Target, the ferric uptake regulation protein from Alphaproteobacteria: MDIESLCAENGLRLTKPRRVILQVLSSMEDHPDALELHRRVAEIDPGIALATIYRTLRLLEEKGILEKHKFGDGPARFESADHPHHDHLIDVDTGDVIEFRSDEIERLQEEIARKHGFSIVSHKLEIYVKRRQ

Starting binder: MSFEEAFEKYKDDDDALLDEAFKIIKKEGLEAAISFLYVALENGVDDEKALEFYEPMLDFYEDNR

Here is the predicted structure of the unmutated complex.
Amino acid sequence: MDIESLCAENGLRLTKPRRVILQVLSSMEDHPDALELHRRVAEIDPGIALATIYRTLRLLEEKGILEKHKFGDGPARFESADHPHHDHLIDVDTGDVIEFRSDEIERLQEEIARKHGFSIVSHKLEIYVKRRQ
Amino acid sequence: MSFEEAFEKYKDDDDALLDEAFKIIKKEGLEAAISFLYVALENGVDDEKALEFYEPMLDFYEDNR
Repeated sequence: MDIESLCAENGLRLTKPRRVILQVLSSMEDHPDALELHRRVAEIDPGIALATIYRTLRLLEEKGILEKHKFGDGPARFESADHPHHDHLIDVDTGDVIEFRSDEIERLQEEIARKHGFSIVSHKLEIYVKRRQ
Repeated sequence: MSFEEAFEKYKDDDDALLDEAFKIIKKEGLEAAISFLYVALENGVDDEKALEFYEPMLDFYEDNR
């Protein structure tokens, strides 16, 4: 989906700074925090303030375009909301985030909810790990 | 600079205003955000706009506490 269509569909006014921020966001394949996003954005336009990053991230999260994750005590991290559902392994020594999906876990979650008389609306699973020695 | 000075200097540049507020919040803590909001209201910012400033300030504070 192009940037102009995304903005129109979500009622976002496309400003020059927002265009740069969205370009950076559309190319990311990792889970950067706001400071790293600002660093990447500044490589394109050094005049874009950190505050502009925070305001834009909040707006995109509210519109459902980004997902915000808080893993432990570190700063919030971001990823595109348009990816298929996945869960996260978090390496507690490095902060690395590994995406995964397990059909076996999904079936078990559904079974547990059904046994208690519920249907699942959504879930999040974060597994904190260390490398094996 | 003070919040009053920042509003005078950057009255039409919300990002510059908020970036200055971030510097003060980093130095003085979240209570400075409340002071910023009072100054914003005194300078004619309505309640809806003030909330748009507050939410990013809270996010920044939580990232850096």

Every structure here is modelled, and every effect on binding is a prediction rather than a measurement.

## Trial 1: Asp19

Q: If the binder's aspartate 19 changes to glutamine, is it predicted to hold the target as well as before?

A: No, less well. Asp19, in helix 2, rests against the target's Ala49. Glutamine is longer and uncharged, and either difference could matter, but the variant has no reliable docked position to inspect. The starting design remains the running best.

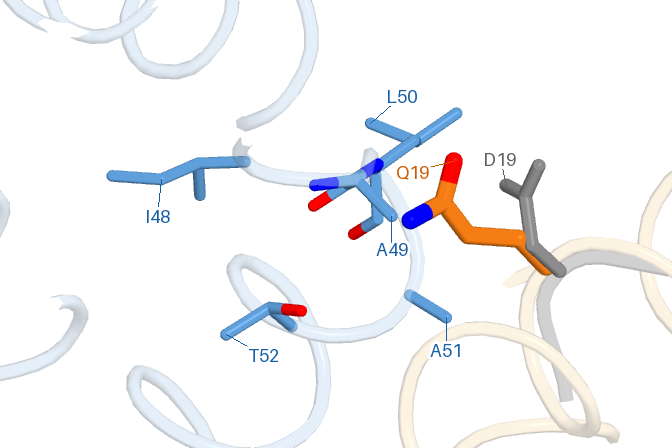
Aspartate 19 to glutamine, overlaid on the earlier pose near target Ala49 and Ala51, with the old side chain gray, the new one orange and target residues blue. Only one of the repeated predictions is pictured each time, with dashes for its possible hydrogen bonds; a bond that most other predictions lack is treated as absent in the text.

## Trial 2: Asp63

Q: Is changing the binder's aspartate 63 to tryptophan likely to gain or lose affinity?

A: Likely to lose it. Asp63, in helix 4, hydrogen-bonds to the target's Tyr54 and Ala76 backbone and lies against Tyr54 and Pro75. A bulky indole probably cannot reproduce those bonds, and the variant's placement is uncertain.

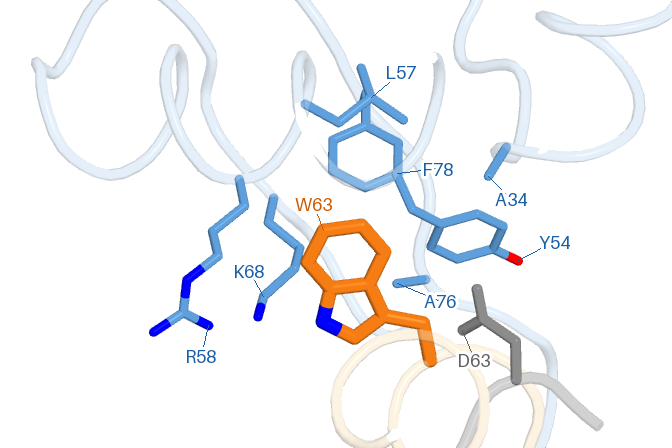
Aspartate 63 to tryptophan, with target Tyr54, Lys68 and Ala76.

## Trial 3: Asp63

Q: What is the predicted binding outcome of changing the binder's aspartate 63 to asparagine?

A: A reduction, again without a dependable pose. Asparagine nearly matches aspartate in size, so bulk cannot explain both losses. The target's Tyr54 and Ala76 seem to favor the charged carboxylate as a hydrogen-bond partner.

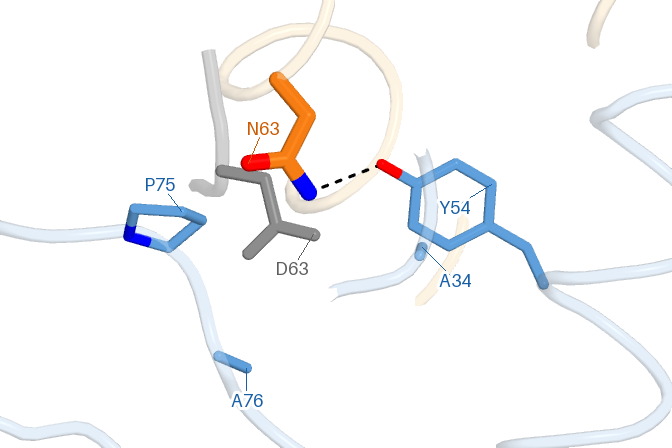
Aspartate 63 to asparagine, with target Tyr54, Pro75 and Ala76.

## Trial 4: Asp19, Glu55, Asp59

Q: With aspartate 19 to glutamine, glutamate 55 to aspartate and aspartate 59 to glutamate, should the binder hold on as well?

A: No, the predicted hold weakens. In helix 4, Glu55 lies against the target's Arg58, while Asp59 forms salt bridges with its Arg58 and Lys68. Both substitutions keep the charge but alter its reach. No clear pose emerges, and since Gln19 already loses alone, we learn little about the other two.

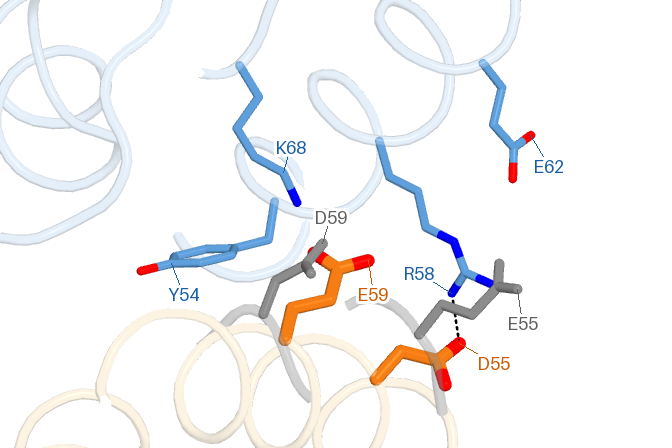
Aspartate 59 to glutamate and glutamate 55 to aspartate, with target Arg58, Glu62 and Lys68.

## Trial 5: Phe22, Asp59, Phe60

Q: Is the binder likely to gain or lose affinity with phenylalanine 22 to glutamine, aspartate 59 to glutamate and phenylalanine 60 to leucine?

A: Likely to lose it. Phe22 in helix 2 and Phe60 in helix 4 both cover the target's Leu50 and Tyr54, and Phe22 also meets Ala51. Polar glutamine and smaller leucine plausibly cover this hydrophobic patch less well, though the pose is unresolved and no substitution is isolated.

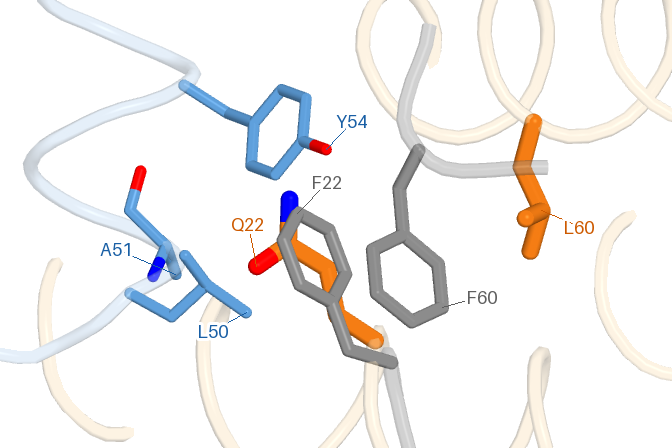
Phenylalanine 22 to glutamine and phenylalanine 60 to leucine, overlaid on the earlier pose by target Leu50, Ala51 and Tyr54.

## Trial 6: Asp15, Glu55

Q: What binding outcome is expected from aspartate 15 to asparagine and glutamate 55 to aspartate in the binder?

A: A reduction. Asp15, in helix 2, hydrogen-bonds to the target's Thr52 and pairs with its Arg55. Neutral asparagine cannot form that salt bridge, but the shortened acid at binder position 55 may also contribute. The model finds no convincing placement.

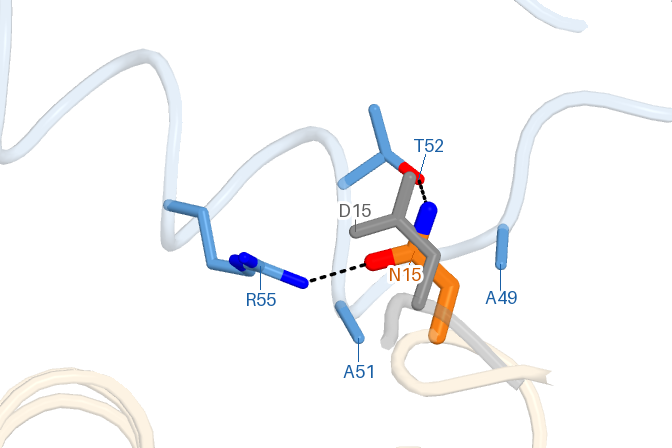
Aspartate 15 to asparagine, with target Thr52 and Arg55.

## Trial 7: Asp47, Pro56

Q: With aspartate 47 to proline and proline 56 to leucine, is the binder predicted to hold on as well?

A: Yes, and far better. Both sit in helix 4, where position 47 has no lasting target contact either way. Pro56 meets only the target's Arg55, whereas Leu56 nestles against Tyr54, Arg55 and Arg58. The binder's Glu55 also gains a salt bridge with Arg58 and is no longer near the target's like-charged Glu62.

Leucine suits an aromatic ring and the hydrocarbon stems of arginines, and it restores a backbone NH that may steady the helix. It is the likelier cause, though untested alone. Both substitutions enter the running best.

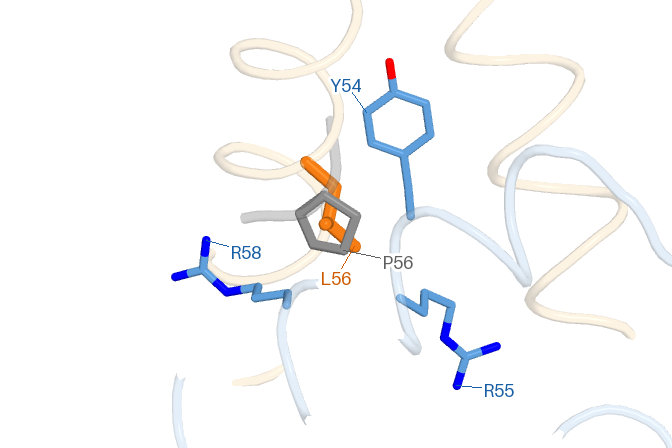
Proline 56 to leucine, with target Tyr54, Arg55 and Arg58.

## Trial 8: Phe22, Glu52

Q: Is the binder likely to gain or lose affinity with phenylalanine 22 to proline and glutamate 52 to histidine?

A: Likely to lose a great deal. Glu52, in helix 4, has no regular target contact in this design, so suspicion falls on Pro22. It removes the ring covering the target's Leu50, Ala51 and Tyr54 and may distort helix 2. Without a trustworthy pose, that remains an inference.

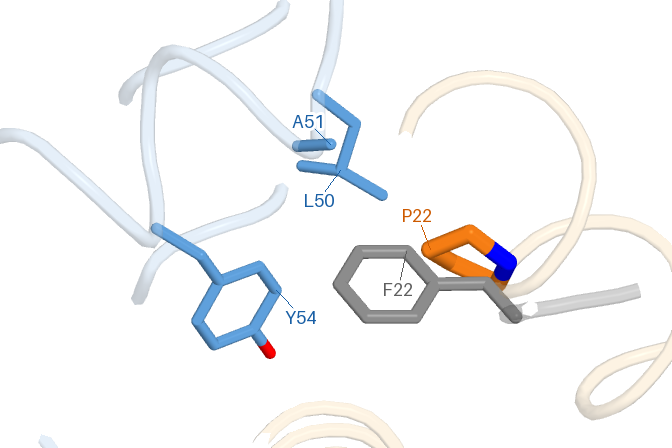
Phenylalanine 22 to proline, with target Leu50, Ala51 and Tyr54.

## Trial 9: Asp19

Q: What is the predicted binding outcome of changing the binder's aspartate 19 to valine?

A: A reduction. In the running best, Asp19 hydrogen-bonds to the target's Ala51 backbone. Valine's side chain cannot, and only grazes Ala49 and Ala51. The binder's Asp15 also loses Thr52, and its Phe22 loses Leu50. New contacts from its Glu52 and Phe53 to the target's Arg55 apparently do not compensate.

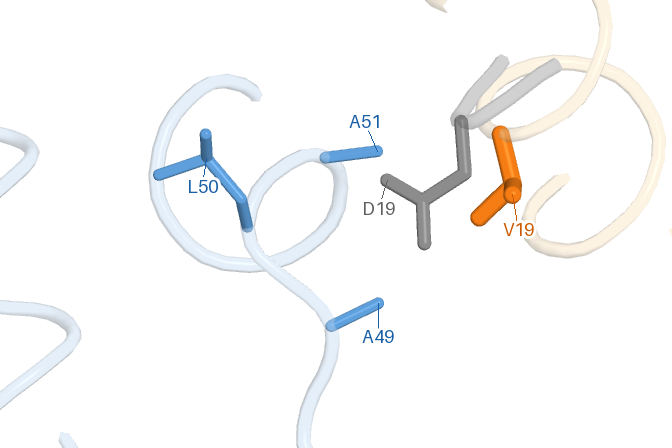
Aspartate 19 to valine, with target Ala49, Leu50 and Ala51.

## Trial 10: Glu55

Q: If the binder's glutamate 55 changes to arginine, should it hold on as well?

A: No, less well in the prediction. The new side chain still lies against the target's Arg58, but a salt bridge gives way to two neighboring positive charges. Repulsion is the natural explanation.

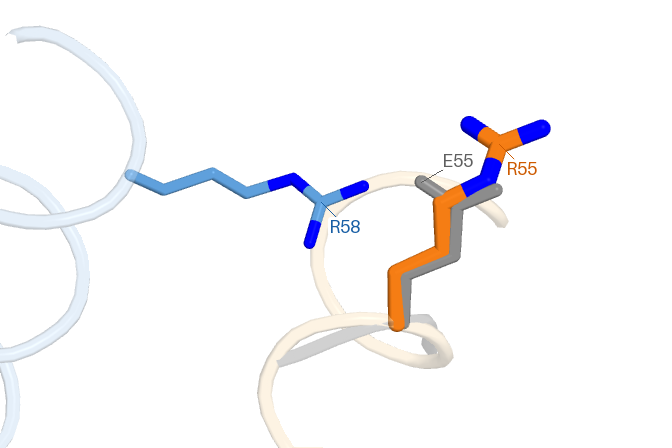
Glutamate 55 to arginine, with target Arg58.

## Trial 11: Asp59

Q: Is changing the binder's aspartate 59 to histidine likely to gain or lose affinity?

A: Likely to lose a lot. Histidine keeps contact with the target's Tyr54 and reaches Phe78, but the salt bridges to Arg58 and Lys68 disappear. Extra aromatic packing seems a poor trade for negative charge here.

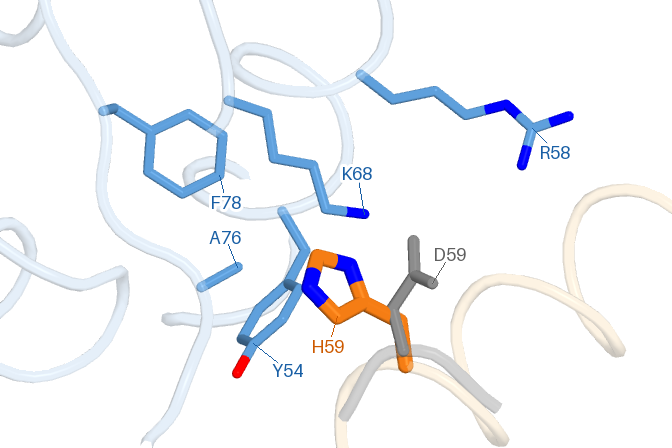
Aspartate 59 to histidine, with target Tyr54, Arg58, Lys68 and Phe78.

## Trial 12: Phe36, Lys49, Asn64

Q: What binding outcome is expected from phenylalanine 36 to tyrosine, lysine 49 to leucine and asparagine 64 to isoleucine in the binder?

A: An improvement. Position 36, in helix 3, stays off the interface. In helix 4, Leu49 newly brushes the target's Arg55, while Ile64 skims Leu35, as Asn64 did, but no longer Tyr54. The binder's Glu52 now pairs with Arg55 and leans on Arg58, and its Asp19 settles against Ala51, although its Asp59 loses the bridge to Arg58.

Removing a positive charge near the target's Arg55 may help, but the credit cannot be divided. All three substitutions join the running best.

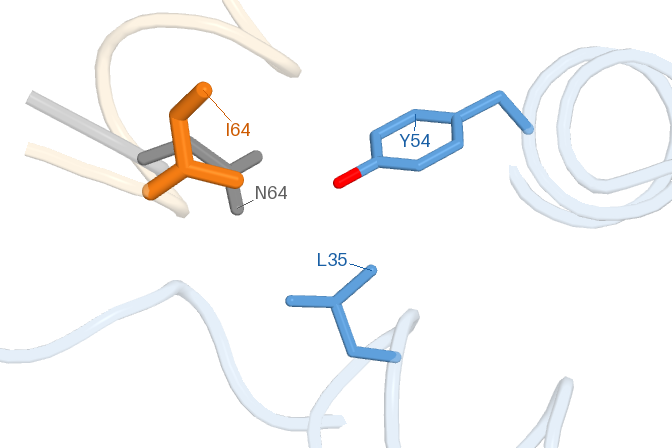
Asparagine 64 to isoleucine, with target Leu35 and Tyr54.

## Trial 13: Asp19, Phe53, Glu55

Q: With aspartate 19 to asparagine, phenylalanine 53 to tyrosine and glutamate 55 to aspartate, is the binder predicted to hold on as well?

A: No, less well. Asn19 touches the target's Ala49 and Ala51 but lacks the backbone hydrogen bond. Tyr53, in helix 4, loses the contact Phe53 makes with the target's Arg55, and the binder's Leu18 slips off that arginine too. Asp55 keeps the salt bridge to Arg58, making the other two substitutions likelier causes.

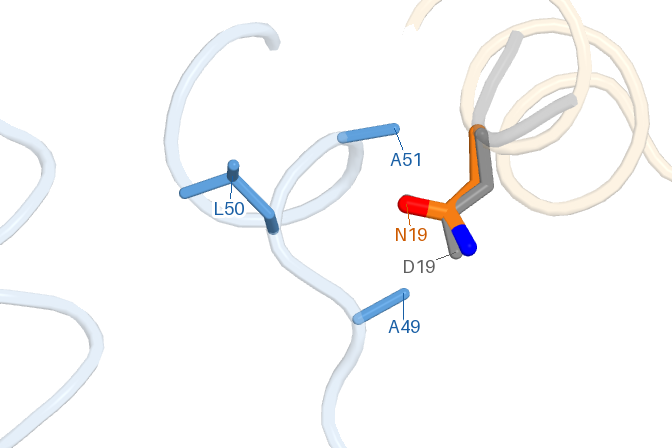
Aspartate 19 to asparagine, with target Ala49, Leu50 and Ala51.

## Trial 14: Asp15, Leu49, Phe53

Q: Is the binder likely to gain or lose affinity with aspartate 15 to tyrosine, leucine 49 to alanine and phenylalanine 53 to leucine?

A: Likely to lose heavily. Tyr15 lies against the target's Thr52 and Arg55 without the hydrogen bond or salt bridge. Ala49 of the binder no longer reaches that arginine, Leu53 hardly does, and Leu18 loses it too. The binder's Asp19 also gives up its bond to Ala51. Stripping the target's Arg55 of both a charge partner and hydrophobic cover may explain the size of the drop.

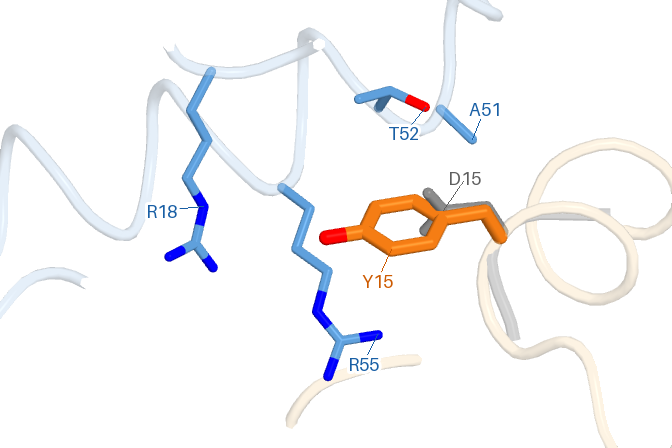
Aspartate 15 to tyrosine, with target Thr52 and Arg55.

## Trial 15: Glu4

Q: What is the predicted binding outcome of changing the binder's glutamate 4 to leucine?

A: An improvement. Position 4, in helix 1, is away from the target before and after. The binder's Asp19 picks up contact with the target's Ala49, but this does not really explain the gain, which may be indirect. Leu4 is carried into the running best.

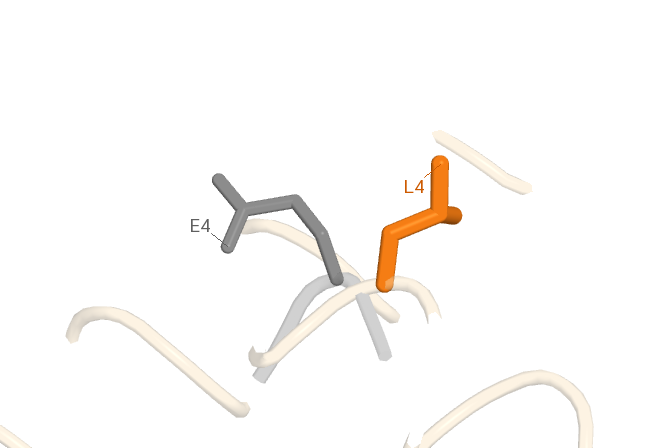
Glutamate 4 to leucine, with no target residue near enough to draw.

## Trial 16: Leu18, Phe60

Q: With leucine 18 to lysine and phenylalanine 60 to proline, should the binder hold on as well?

A: No, its predicted hold is far weaker, and no credible pose remains. Leu18, in helix 2, rests on the target's Ala51 and Arg55, where lysine would bring like charges together. Proline removes the ring over the target's Leu50 and Tyr54 and may bend helix 4. Either could be responsible.

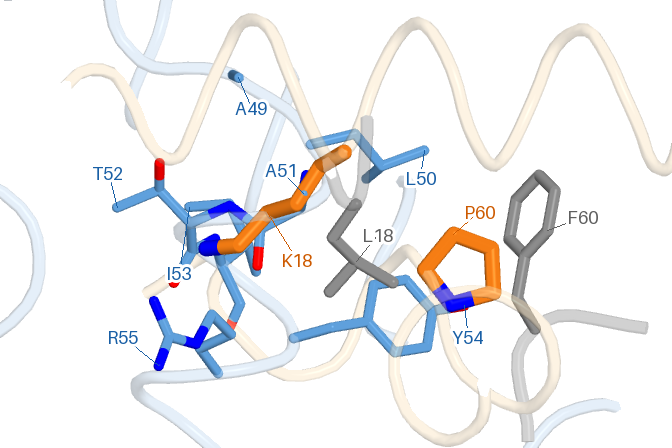
Leucine 18 to lysine and phenylalanine 60 to proline, overlaid on the earlier pose by target Leu50, Ala51, Tyr54 and Arg55.

## Trial 17: Asp59

Q: Is changing the binder's aspartate 59 to glutamate likely to gain or lose affinity?

A: Likely neither; affinity probably holds. Glutamate keeps the salt bridge to the target's Lys68, though it leaves Tyr54 and the binder's Asp63 loses its bond to Ala76. Set beside histidine, this suggests that charge matters more than length here. The running best keeps Asp59.

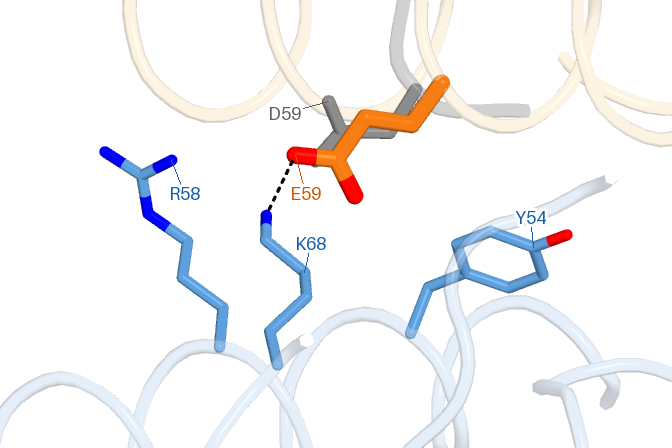
Aspartate 59 to glutamate, with target Tyr54, Arg58 and Lys68.

## Trial 18: Ala40

Q: What binding outcome is expected from changing the binder's alanine 40 to methionine?

A: A reduction. Neither side chain engages the target from this spot in helix 3. The binder's Phe53 loses the target's Arg55, while its Asp14 gains a salt bridge there and its Glu55 leans on Arg58. The larger residue may shift the helices, but these mixed changes give no clear cause.

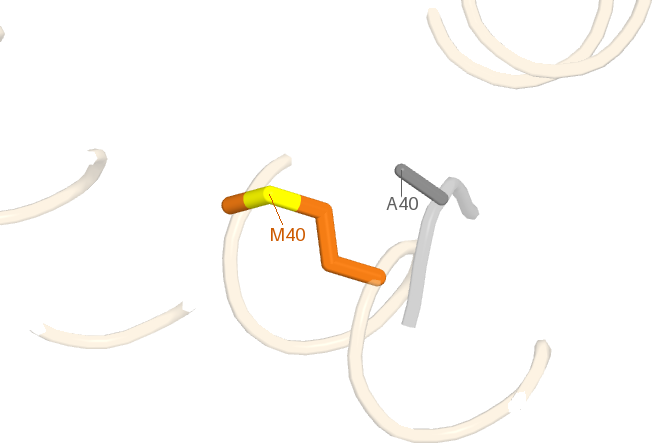
Alanine 40 to methionine, with no target residue near enough to draw.

## What the target favors

The overall best comes from trial 15 and is predicted to bind far better than the start. It carries Leu4, Tyr36, Pro47, Leu49, Leu56 and Ile64.

Final binder: MSFLEAFEKYKDDDDALLDEAFKIIKKEGLEAAISYLYVALENGVDPELALEFYELMLDFYEDIR

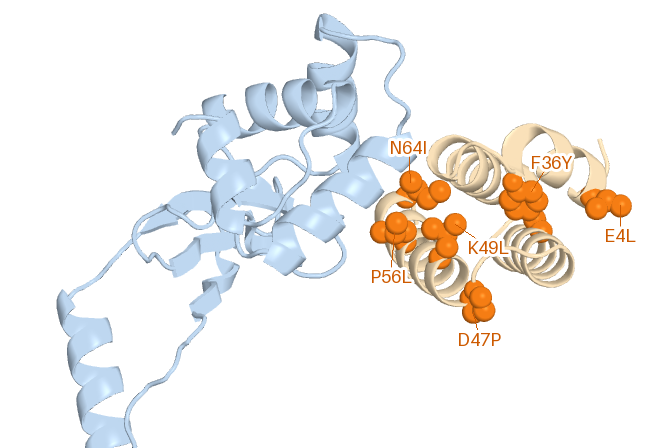
The final complex, with the target pale blue, the binder pale orange and side chains that differ from the start as orange spheres.

The predictions favor a hydrophobic center, built from binder helices 2 and 4, over the target helix bearing Leu50, Ala51, Tyr54, Arg55 and Arg58. The binder's Phe22 and Phe60 cover Leu50 and Tyr54, its Leu18 and Phe53 flank Arg55, and its Leu56 spans Tyr54 and both arginines. These positions appear to suit large nonpolar side chains, though each was changed only alongside others.

Around that center, the predictions favor acids. The binder's Asp15 and Glu52 pair with the target's Arg55, its Glu55 with Arg58, and aspartate or glutamate at 59 with Lys68. Aspartate is preferred at binder positions 19 and 63, where it hydrogen-bonds to the target's Ala51 backbone and to Tyr54 and the Ala76 backbone, respectively.

The models argue against neutralizing these acids, even with similar amides, against positive charge facing the target's arginines, and against proline in place of the central phenylalanines. Positions off the interface also deserve testing, since binder positions 4 and 40 move predicted affinity in opposite directions.